# Substitutions in a Helical Minibinder Against VraR

The target was the response regulator protein VraR from Comamonadaceae, possibly just one domain of it: MQAVQTSSCPPLFTHQNDAPPSLSHSMWPGHMVGQREQPVRVFLVDDDSHIRRVIAQDLMGDSRTLLVGHACSLREARKSIQQHDFDVLMIDLNLGDGEGLDLLELVQGTHPHVQSIIVSVTERDEKVFQAFEKGAVGYLLKNSWFGDYAQAVLQVANGGASITPSLAKKILSLVSRSQTYVVPASSLTKEEKLSEREIEILKLIACGYSSPEISTHLKISTLTVSTHVKNMYRKLQAKTRAHAVKAASLRGLI

The starting design was a 63-residue minibinder: MTKEEMLKIFDELFEKYKDPKKRKWIKSVQEHYLNLFDLFGGDELEEEFEEQLEEFLEEIEKS

Computed backbone of the complex, before any changes:
Amino acid sequence: MQAVQTSSCPPLFTHQNDAPPSLSHSMWPGHMVGQREQPVRVFLVDDDSHIRRVIAQDLMGDSRTLLVGHACSLREARKSIQQHDFDVLMIDLNLGDGEGLDLLELVQGTHPHVQSIIVSVTERDEKVFQAFEKGAVGYLLKNSWFGDYAQAVLQVANGGASITPSLAKKILSLVSRSQTYVVPASSLTKEEKLSEREIEILKLIACGYSSPEISTHLKISTLTVSTHVKNMYRKLQAKTRAHAVKAASLRGLI
Amino acid sequence: MTKEEMLKIFDELFEKYKDPKKRKWIKSVQEHYLNLFDLFGGDELEEEFEEQLEEFLEEIEKS
Repeated sequence: MQAVQTSSCPPLFTHQNDAPPSLSHSMWPGHMVGQREQPVRVFLVDDDSHIRRVIAQDLMGDSRTLLVGHACSLREARKSIQQHDFDVLMIDLNLGDGEGLDLLELVQGTHPHVQSIIVSVTERDEKVFQAFEKGAVGYLLKNSWFGDYAQAVLQVANGGASITPSLAKKILSLVSRSQTYVVPASSLTKEEKLSEREIEILKLIACGYSSPEISTHLKISTLTVSTHVKNMYRKLQAKTRAHAVKAASLRGLI
Repeated sequence: MTKEEMLKIFDELFEKYKDPKKRKWIKSVQEHYLNLFDLFGGDELEEEFEEQLEEFLEEIEKS
């Protein structure tokens, strides 16, 4: 896996890293969320004033993001979020007066358009899983996140996820060993289960059956097979037959 | 620039611009700078924050 060095992208913009924030905002397409005239508005909750300053400084360094509110406690945050419009919530799980997961859950109900990023020192599997179950789309570890916080915000505001690489590696390891966990971030929450028909088709695909053979075997039209395969690839986030079989195998579906 | 000087600038922007979209943008930027004063303390904006405020003032004038 040589992804870091193979593009003509030098290692090699101003600080010669694979961190693109040193590039001009002129490469930011006009259809993306986070324009100078309509920046992504961030609300930040963390009881550590140093972390709040670090994050604020990153957001200031990027004209596509703004810090529109902050709180140092769960109690303060509960009151303050009702008085602000914002697009992204950044929240520590461990607040001095309670758990950030409670605030995450509250915001999902009161601000349904808000995307949430966890920023925490905790990497325990249960807490990580709970955060994504409750709707977080990002999880950044304070002690090992070396990226730009503004970039993480822009990614989630545009429908993506942002996860510290070491945690993402750990999550991928758990998927390879366990059938009981759904590990991908928020992208599978509504469609995480394959239907019984989709599982039947998946098993035939894994055995090497072609779509016409599946059609004959299951006594359904080839158009029906194609529809099921398309839905199954979408649910597995697969682009190829081999990728779909591997993804399903890792999740214990076959 | 002091907090009072910064607030006066935003008061003038709210008097000058009546378009609801621009007013929302001005409000969000004002909140941002108030949070910077709150987080970093002190009586005056640091130079890099002041430079970014000047860039905002140029941009809203152009738009």

The site on VraR combined a helical face (Arg52, Arg53, Ala56, Gln57 and Met60), strand residues (Arg41 and Leu66 through His70) and a loop carrying Arg36, Glu37 and Pro39. The binder's second helix made most of the starting contacts, while its third reached the target's Met60 and Arg36.

Nothing here was measured experimentally: both structures and binding effects are computational predictions. A script chose the substitutions, building each mutant on the best design so far, the incumbent.

## Tryptophan 25 to tyrosine, histidine 32 to asparagine

Changing tryptophan 25 to tyrosine and histidine 32 to asparagine gave a poorer predicted binder. Both original residues, on the second helix, had hydrogen-bonded to the target's backbone: Trp25 at Arg36, and His32 at Leu67. His32 had also nestled against VraR's Met60, Leu66 and Leu67. The mutant could not be placed reliably, and neither substitution could be blamed alone.

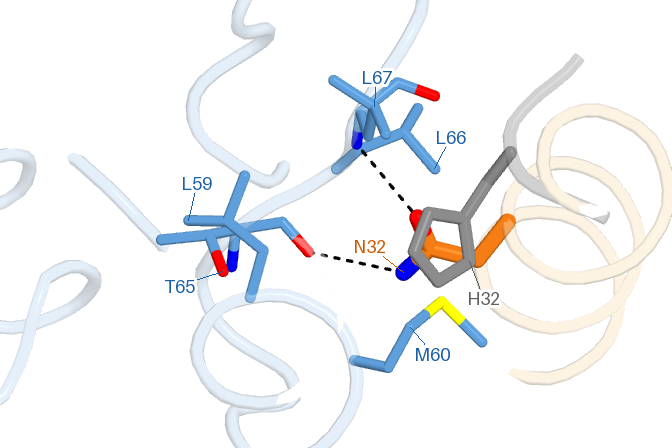
Histidine 32 to asparagine near target Met60, Leu66 and Leu67, with the old side chain gray, the new one orange and target residues blue. Throughout, dashed lines are the polar contacts of just the one model drawn; a bond that most other predictions lack is treated as absent in the text.

## Histidine 32 to tyrosine, glutamine 52 to tyrosine

The mutant combining histidine 32 to tyrosine with glutamine 52 to tyrosine ranked far lower. Gln52, on the binder's third helix, had rested against target Met60 and hydrogen-bonded to its backbone. Two larger side chains may have crowded that area, although no dependable model of the complex emerged to show it.

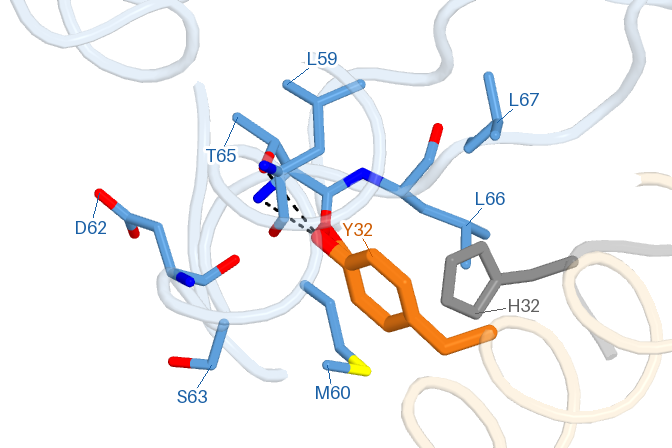
Histidine 32 to tyrosine, with target Met60, Leu66 and Leu67.

## Phenylalanine 40 to glutamine

On its own, phenylalanine 40 to glutamine was computed to be unfavorable. The ring, late in the second helix, had lain against target Arg53. Arginine offers a hydrocarbon stem and a flat head to an aromatic neighbor, and polar glutamine probably covered these less well. Where the mutant would sit was uncertain.

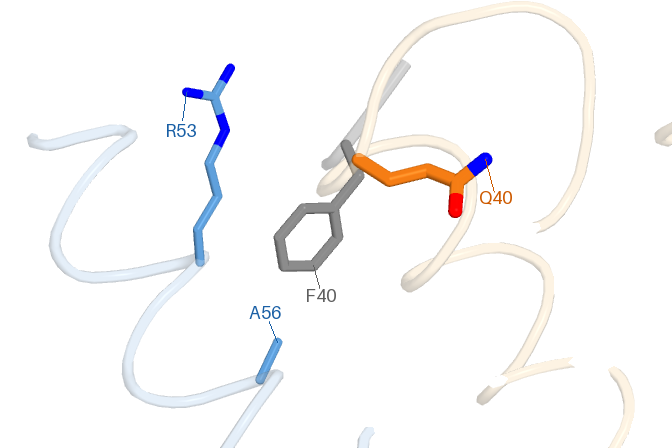
Phenylalanine 40 to glutamine, overlaid on the earlier pose beside target Arg53 and Ala56.

## Lysine 24 to asparagine, histidine 32 to isoleucine

With lysine 24 changed to asparagine and histidine 32 to isoleucine, the design was predicted to bind much more weakly. Binder Lys24 had sat near the similarly positive Arg41 of VraR, but any relief from removing that charge was outweighed. Isoleucine cannot make histidine's side-chain hydrogen bond, a possible reason why no convincing arrangement was found.

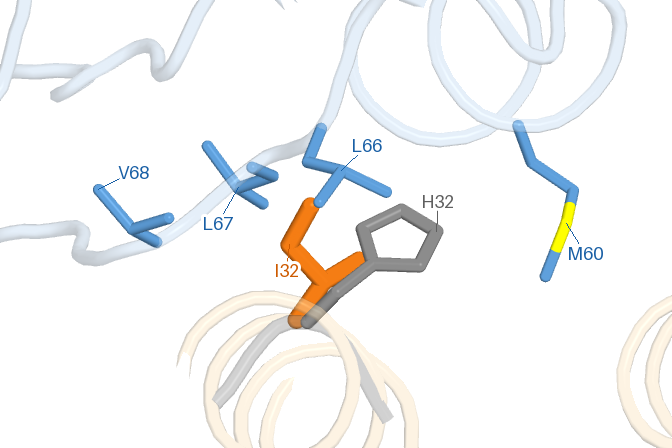
Histidine 32 to isoleucine, superimposed on the earlier pose near target Met60, Leu66 and Leu67.

## Lysine 24 to isoleucine, histidine 32 to glutamate

Pairing lysine 24 to isoleucine with histidine 32 to glutamate was predicted to be very harmful. The new contacts could not be resolved. Glutamate would bring a negative charge to the target's greasy Met60 and Leu66 patch, and it normally cannot donate a hydrogen bond. The starting design remained the incumbent.

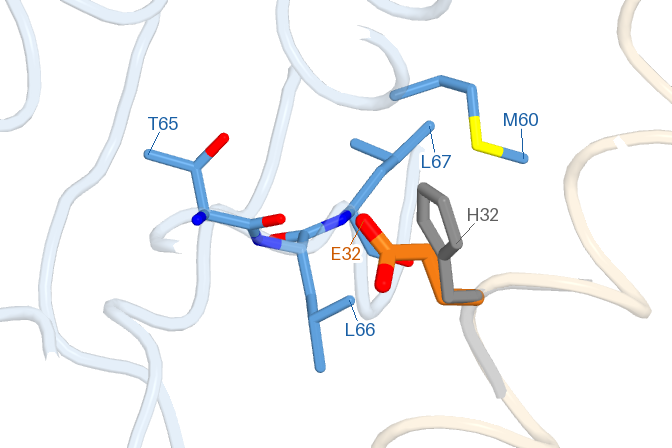
Histidine 32 to glutamate, laid onto the earlier pose with target Met60, Leu66 and Leu67.

## Serine 28 to aspartate, valine 29 to histidine

Serine 28 to aspartate, together with valine 29 to histidine, produced a better predicted binder, and both were carried forward. Like the serine, Asp28 leaned on target Arg41, but now with a complementary charge. His29 settled against target Leu66, which valine had only grazed. Either the charge pairing or the longer reach could explain the gain, since they were not tested separately.

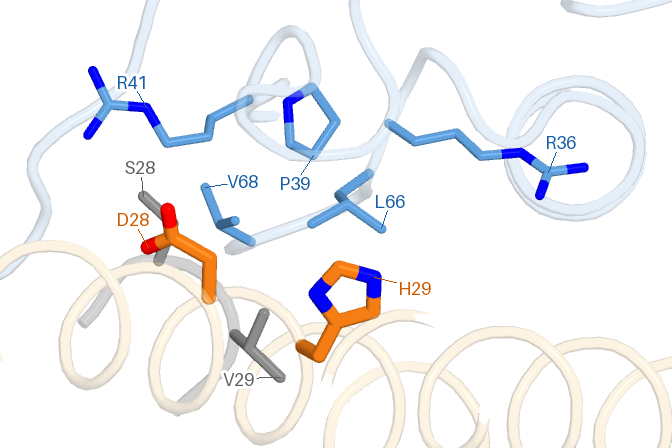
Serine 28 to aspartate and valine 29 to histidine, with target Arg41 and Leu66.

## Asparagine 35 to tyrosine

Changing asparagine 35 to tyrosine sent the design far lower in the ranking. From the second helix, Asn35 had hydrogen-bonded to the backbone of target Leu67 and Val68, and fitted closely against Gly69 and His70. The mutant had no trustworthy placement, perhaps because a bulky ring could not fit so near the strand.

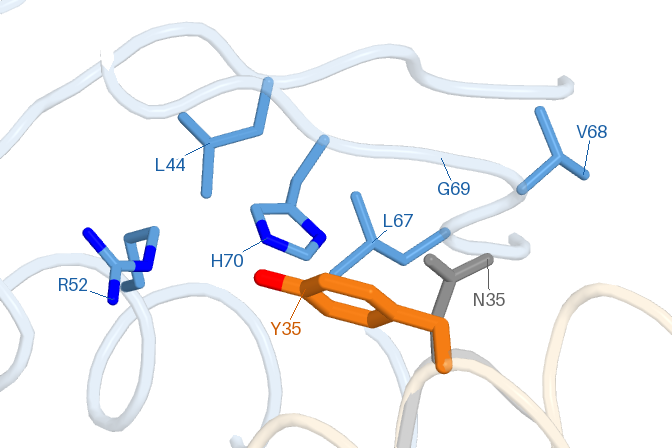
Asparagine 35 to tyrosine beside the target strand from Leu67 to His70.

## Asparagine 35 to threonine

Asparagine 35 to threonine was computed to be favorable, and this mutant became the incumbent. Thr35 still touched target Leu67, Gly69 and His70, but its hydrogen bond went to the backbone of Gly69. A compact side chain with a hydroxyl apparently suited this close approach.

Elsewhere, binder Asp38 gained packing against target His70, while binder His32 lost its packing with Met60 and Leu67, and binder Gln52 with Met60. The design improved despite those losses.

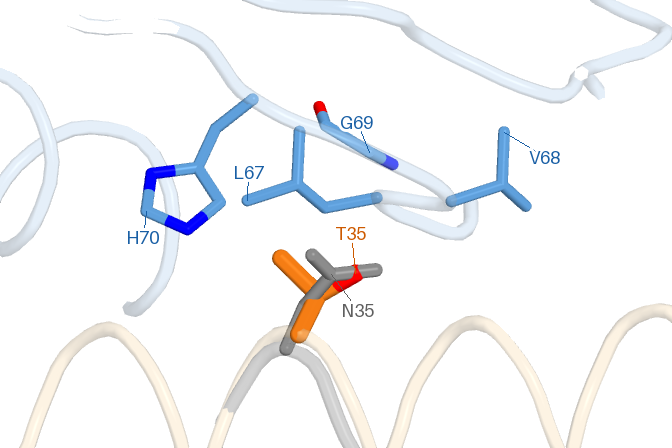
Asparagine 35 to threonine, with target Leu67, Val68, Gly69 and His70.

## Tryptophan 25 to arginine, phenylalanine 49 to leucine

A mutant carrying tryptophan 25 to arginine and phenylalanine 49 to leucine was predicted to bind more tightly, so both were kept. Arg25 preserved tryptophan's hydrogen bond to the target's Arg36 backbone and its contact with Glu37, whose negative charge may favor arginine. On the third helix, Leu49 took over the ring's contact with target Met60. Binder His32 also regained its packing against Met60 and Leu67. The credit could not be divided between the substitutions.

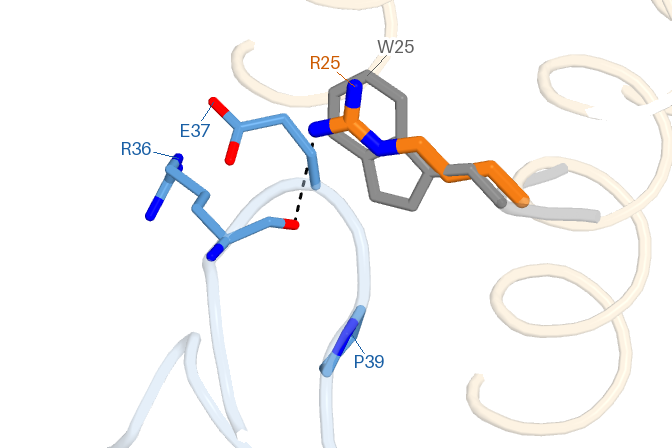
Tryptophan 25 to arginine at target Arg36, Glu37 and Pro39.

## Lysine 24 to isoleucine, phenylalanine 40 to valine

Lysine 24 to isoleucine plus phenylalanine 40 to valine made a far poorer predicted binder. In the incumbent, Lys24 was still near target Arg41, and Phe40 covered target Arg53 and Ala56. The mutant's position was unresolved. Valine may have been too short to replace the ring, consistent with the earlier setback at position 40, though Ile24 could also have contributed.

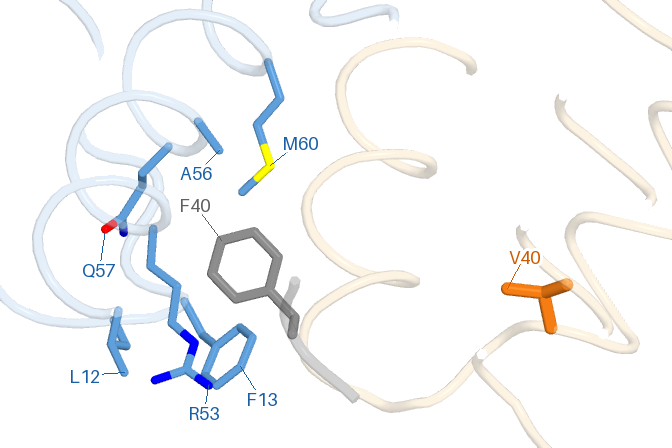
Phenylalanine 40 to valine, overlaid on the earlier pose near target Arg53 and Ala56.

## Leucine 49 to phenylalanine, glutamine 52 to lysine

Reverting leucine 49 to phenylalanine while changing glutamine 52 to lysine left the ranking about the same, and the incumbent stayed. Both new side chains lay against target Met60, though glutamine's hydrogen bond disappeared. Binder Phe40 lost touch with target Ala56, and Thr35 lost a bond to the target's Val68 backbone that it made in the incumbent. The contacts do not explain why these losses cost so little.

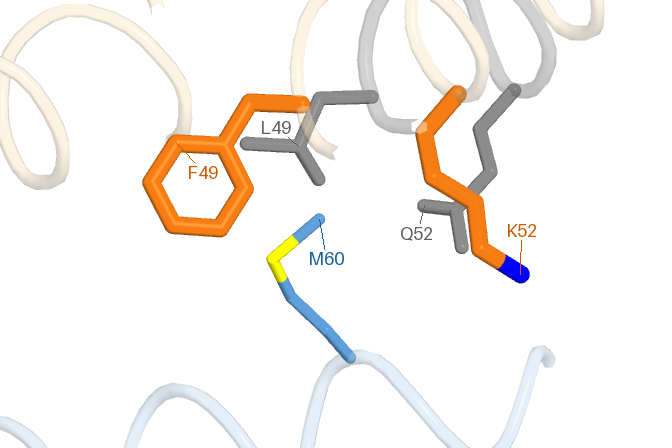
Leucine 49 to phenylalanine and glutamine 52 to lysine around target Met60.

## Glutamine 52 to lysine, lysine 62 to asparagine

Glutamine 52 to lysine with lysine 62 to asparagine was predicted to be harmless, but was not adopted. Lys52 merely brushed target Met60 and Gly61, giving up the backbone hydrogen bond. Position 62, near the binder's end, had no lasting contact with VraR before or after.

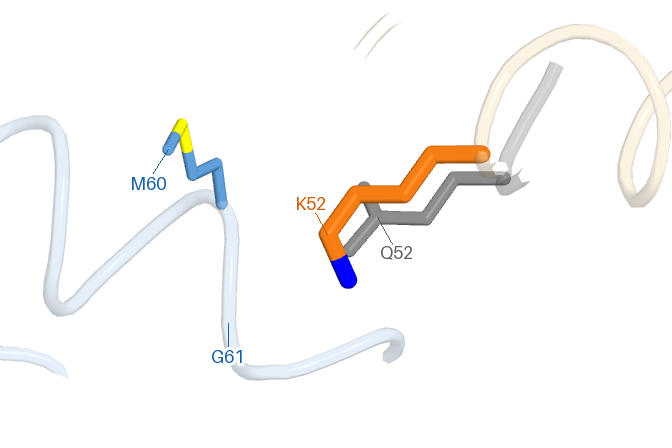
Glutamine 52 to lysine beside target Met60 and Gly61.

## Lysine 24 to methionine, glutamate 46 to tyrosine

Changing lysine 24 to methionine and glutamate 46 to tyrosine was computed to be roughly neutral, so neither was retained. Met24 removed the like-charge pairing with target Arg41 and hardly reached it, while position 46, in a binder loop, stayed out of steady contact. Binder Thr35 again lost its bond to target Val68. The apparent repulsion at Lys24 was probably a minor burden.

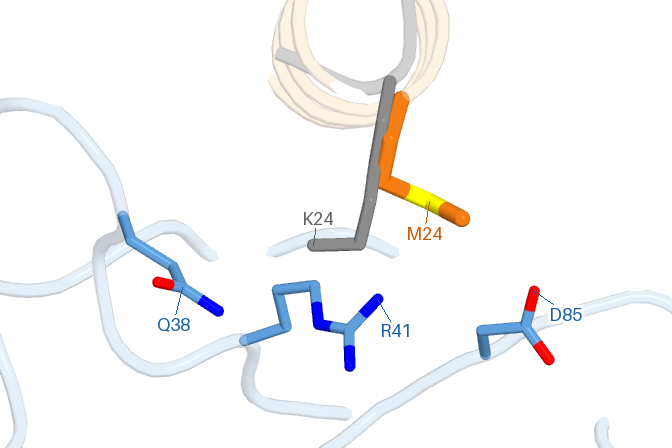
Lysine 24 to methionine, with target Gln38, Arg41 and Asp85.

## Histidine 32 to tryptophan

The single substitution of histidine 32 to tryptophan was predicted to weaken binding greatly. Histidine had combined a hydrogen bond to the target's Leu67 backbone with a snug fit among Met60, Leu66 and Leu67. Tryptophan can donate a hydrogen bond too, but its double ring was presumably the wrong size or shape, and no reliable complex resulted. Here no accompanying substitution could share the blame.

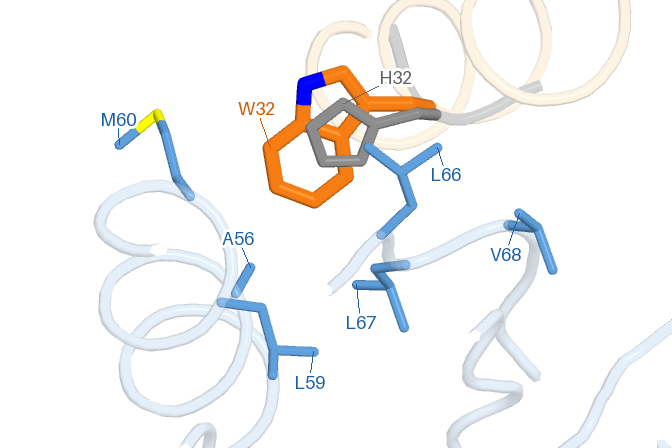
Histidine 32 to tryptophan among target Met60, Leu66, Leu67 and Val68.

## Glutamine 52 to lysine

Tried alone, glutamine 52 to lysine ranked about level with the incumbent, which was kept. The hydrogen bond to the target's Met60 backbone gave way to glancing contact with Met60 and Gly61, suggesting that this bond contributed little.

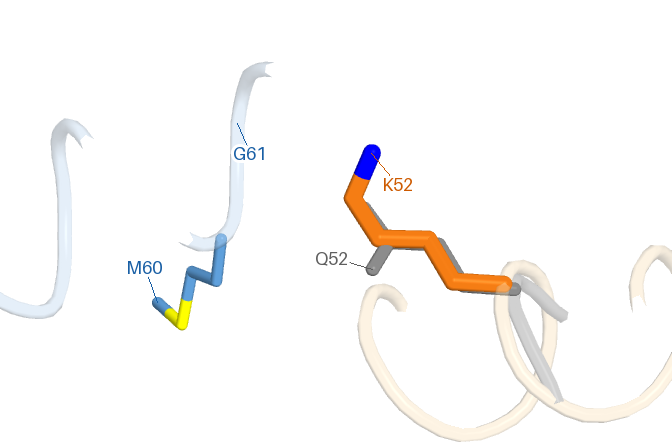
Glutamine 52 to lysine near Met60 and Gly61 of the target.

## The final design

The best design overall was: MTKEEMLKIFDELFEKYKDPKKRKRIKDHQEHYLTLFDLFGGDELEEELEEQLEEFLEEIEKS

It carried serine 28 to aspartate, valine 29 to histidine, asparagine 35 to threonine, tryptophan 25 to arginine and phenylalanine 49 to leucine, and ranked far higher than the start. In its confidently modelled interface, Asp28 formed a salt bridge with target Arg41, and Thr35 hydrogen-bonded to the backbone of target Val68 and Gly69.

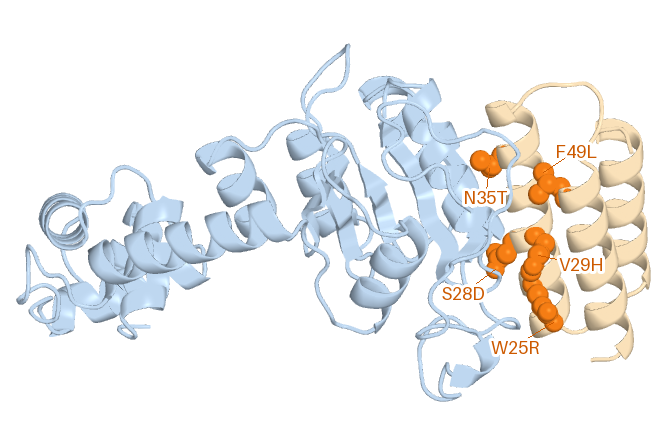
The whole final complex, with the target pale blue, the binder pale orange and side chains that differ from the start as orange spheres.

## What VraR wants from a binder

The predictions favor a second helix that fits closely against the target's strand. They prefer histidine at binder position 32, where every mutant with a replacement ranked lower, compact and polar threonine at 35, and phenylalanine at 40 against target Arg53 and Ala56. Bulky rings at 32 or 35 are best avoided, as is losing the ring at 40.

Around that core, the predictions favor complementary charges, with Asp28 facing target Arg41 and Arg25 beside target Glu37, although these were tested only alongside His29 and Leu49, respectively. Binder Glu55 and Glu59 formed salt bridges with target Arg36, and binder Leu36 and Leu39 added hydrophobic packing, but none of these was varied. The edges appear more forgiving: methionine at 24, phenylalanine at 49 and lysine at 52 each appeared in mutants with little change in predicted binding.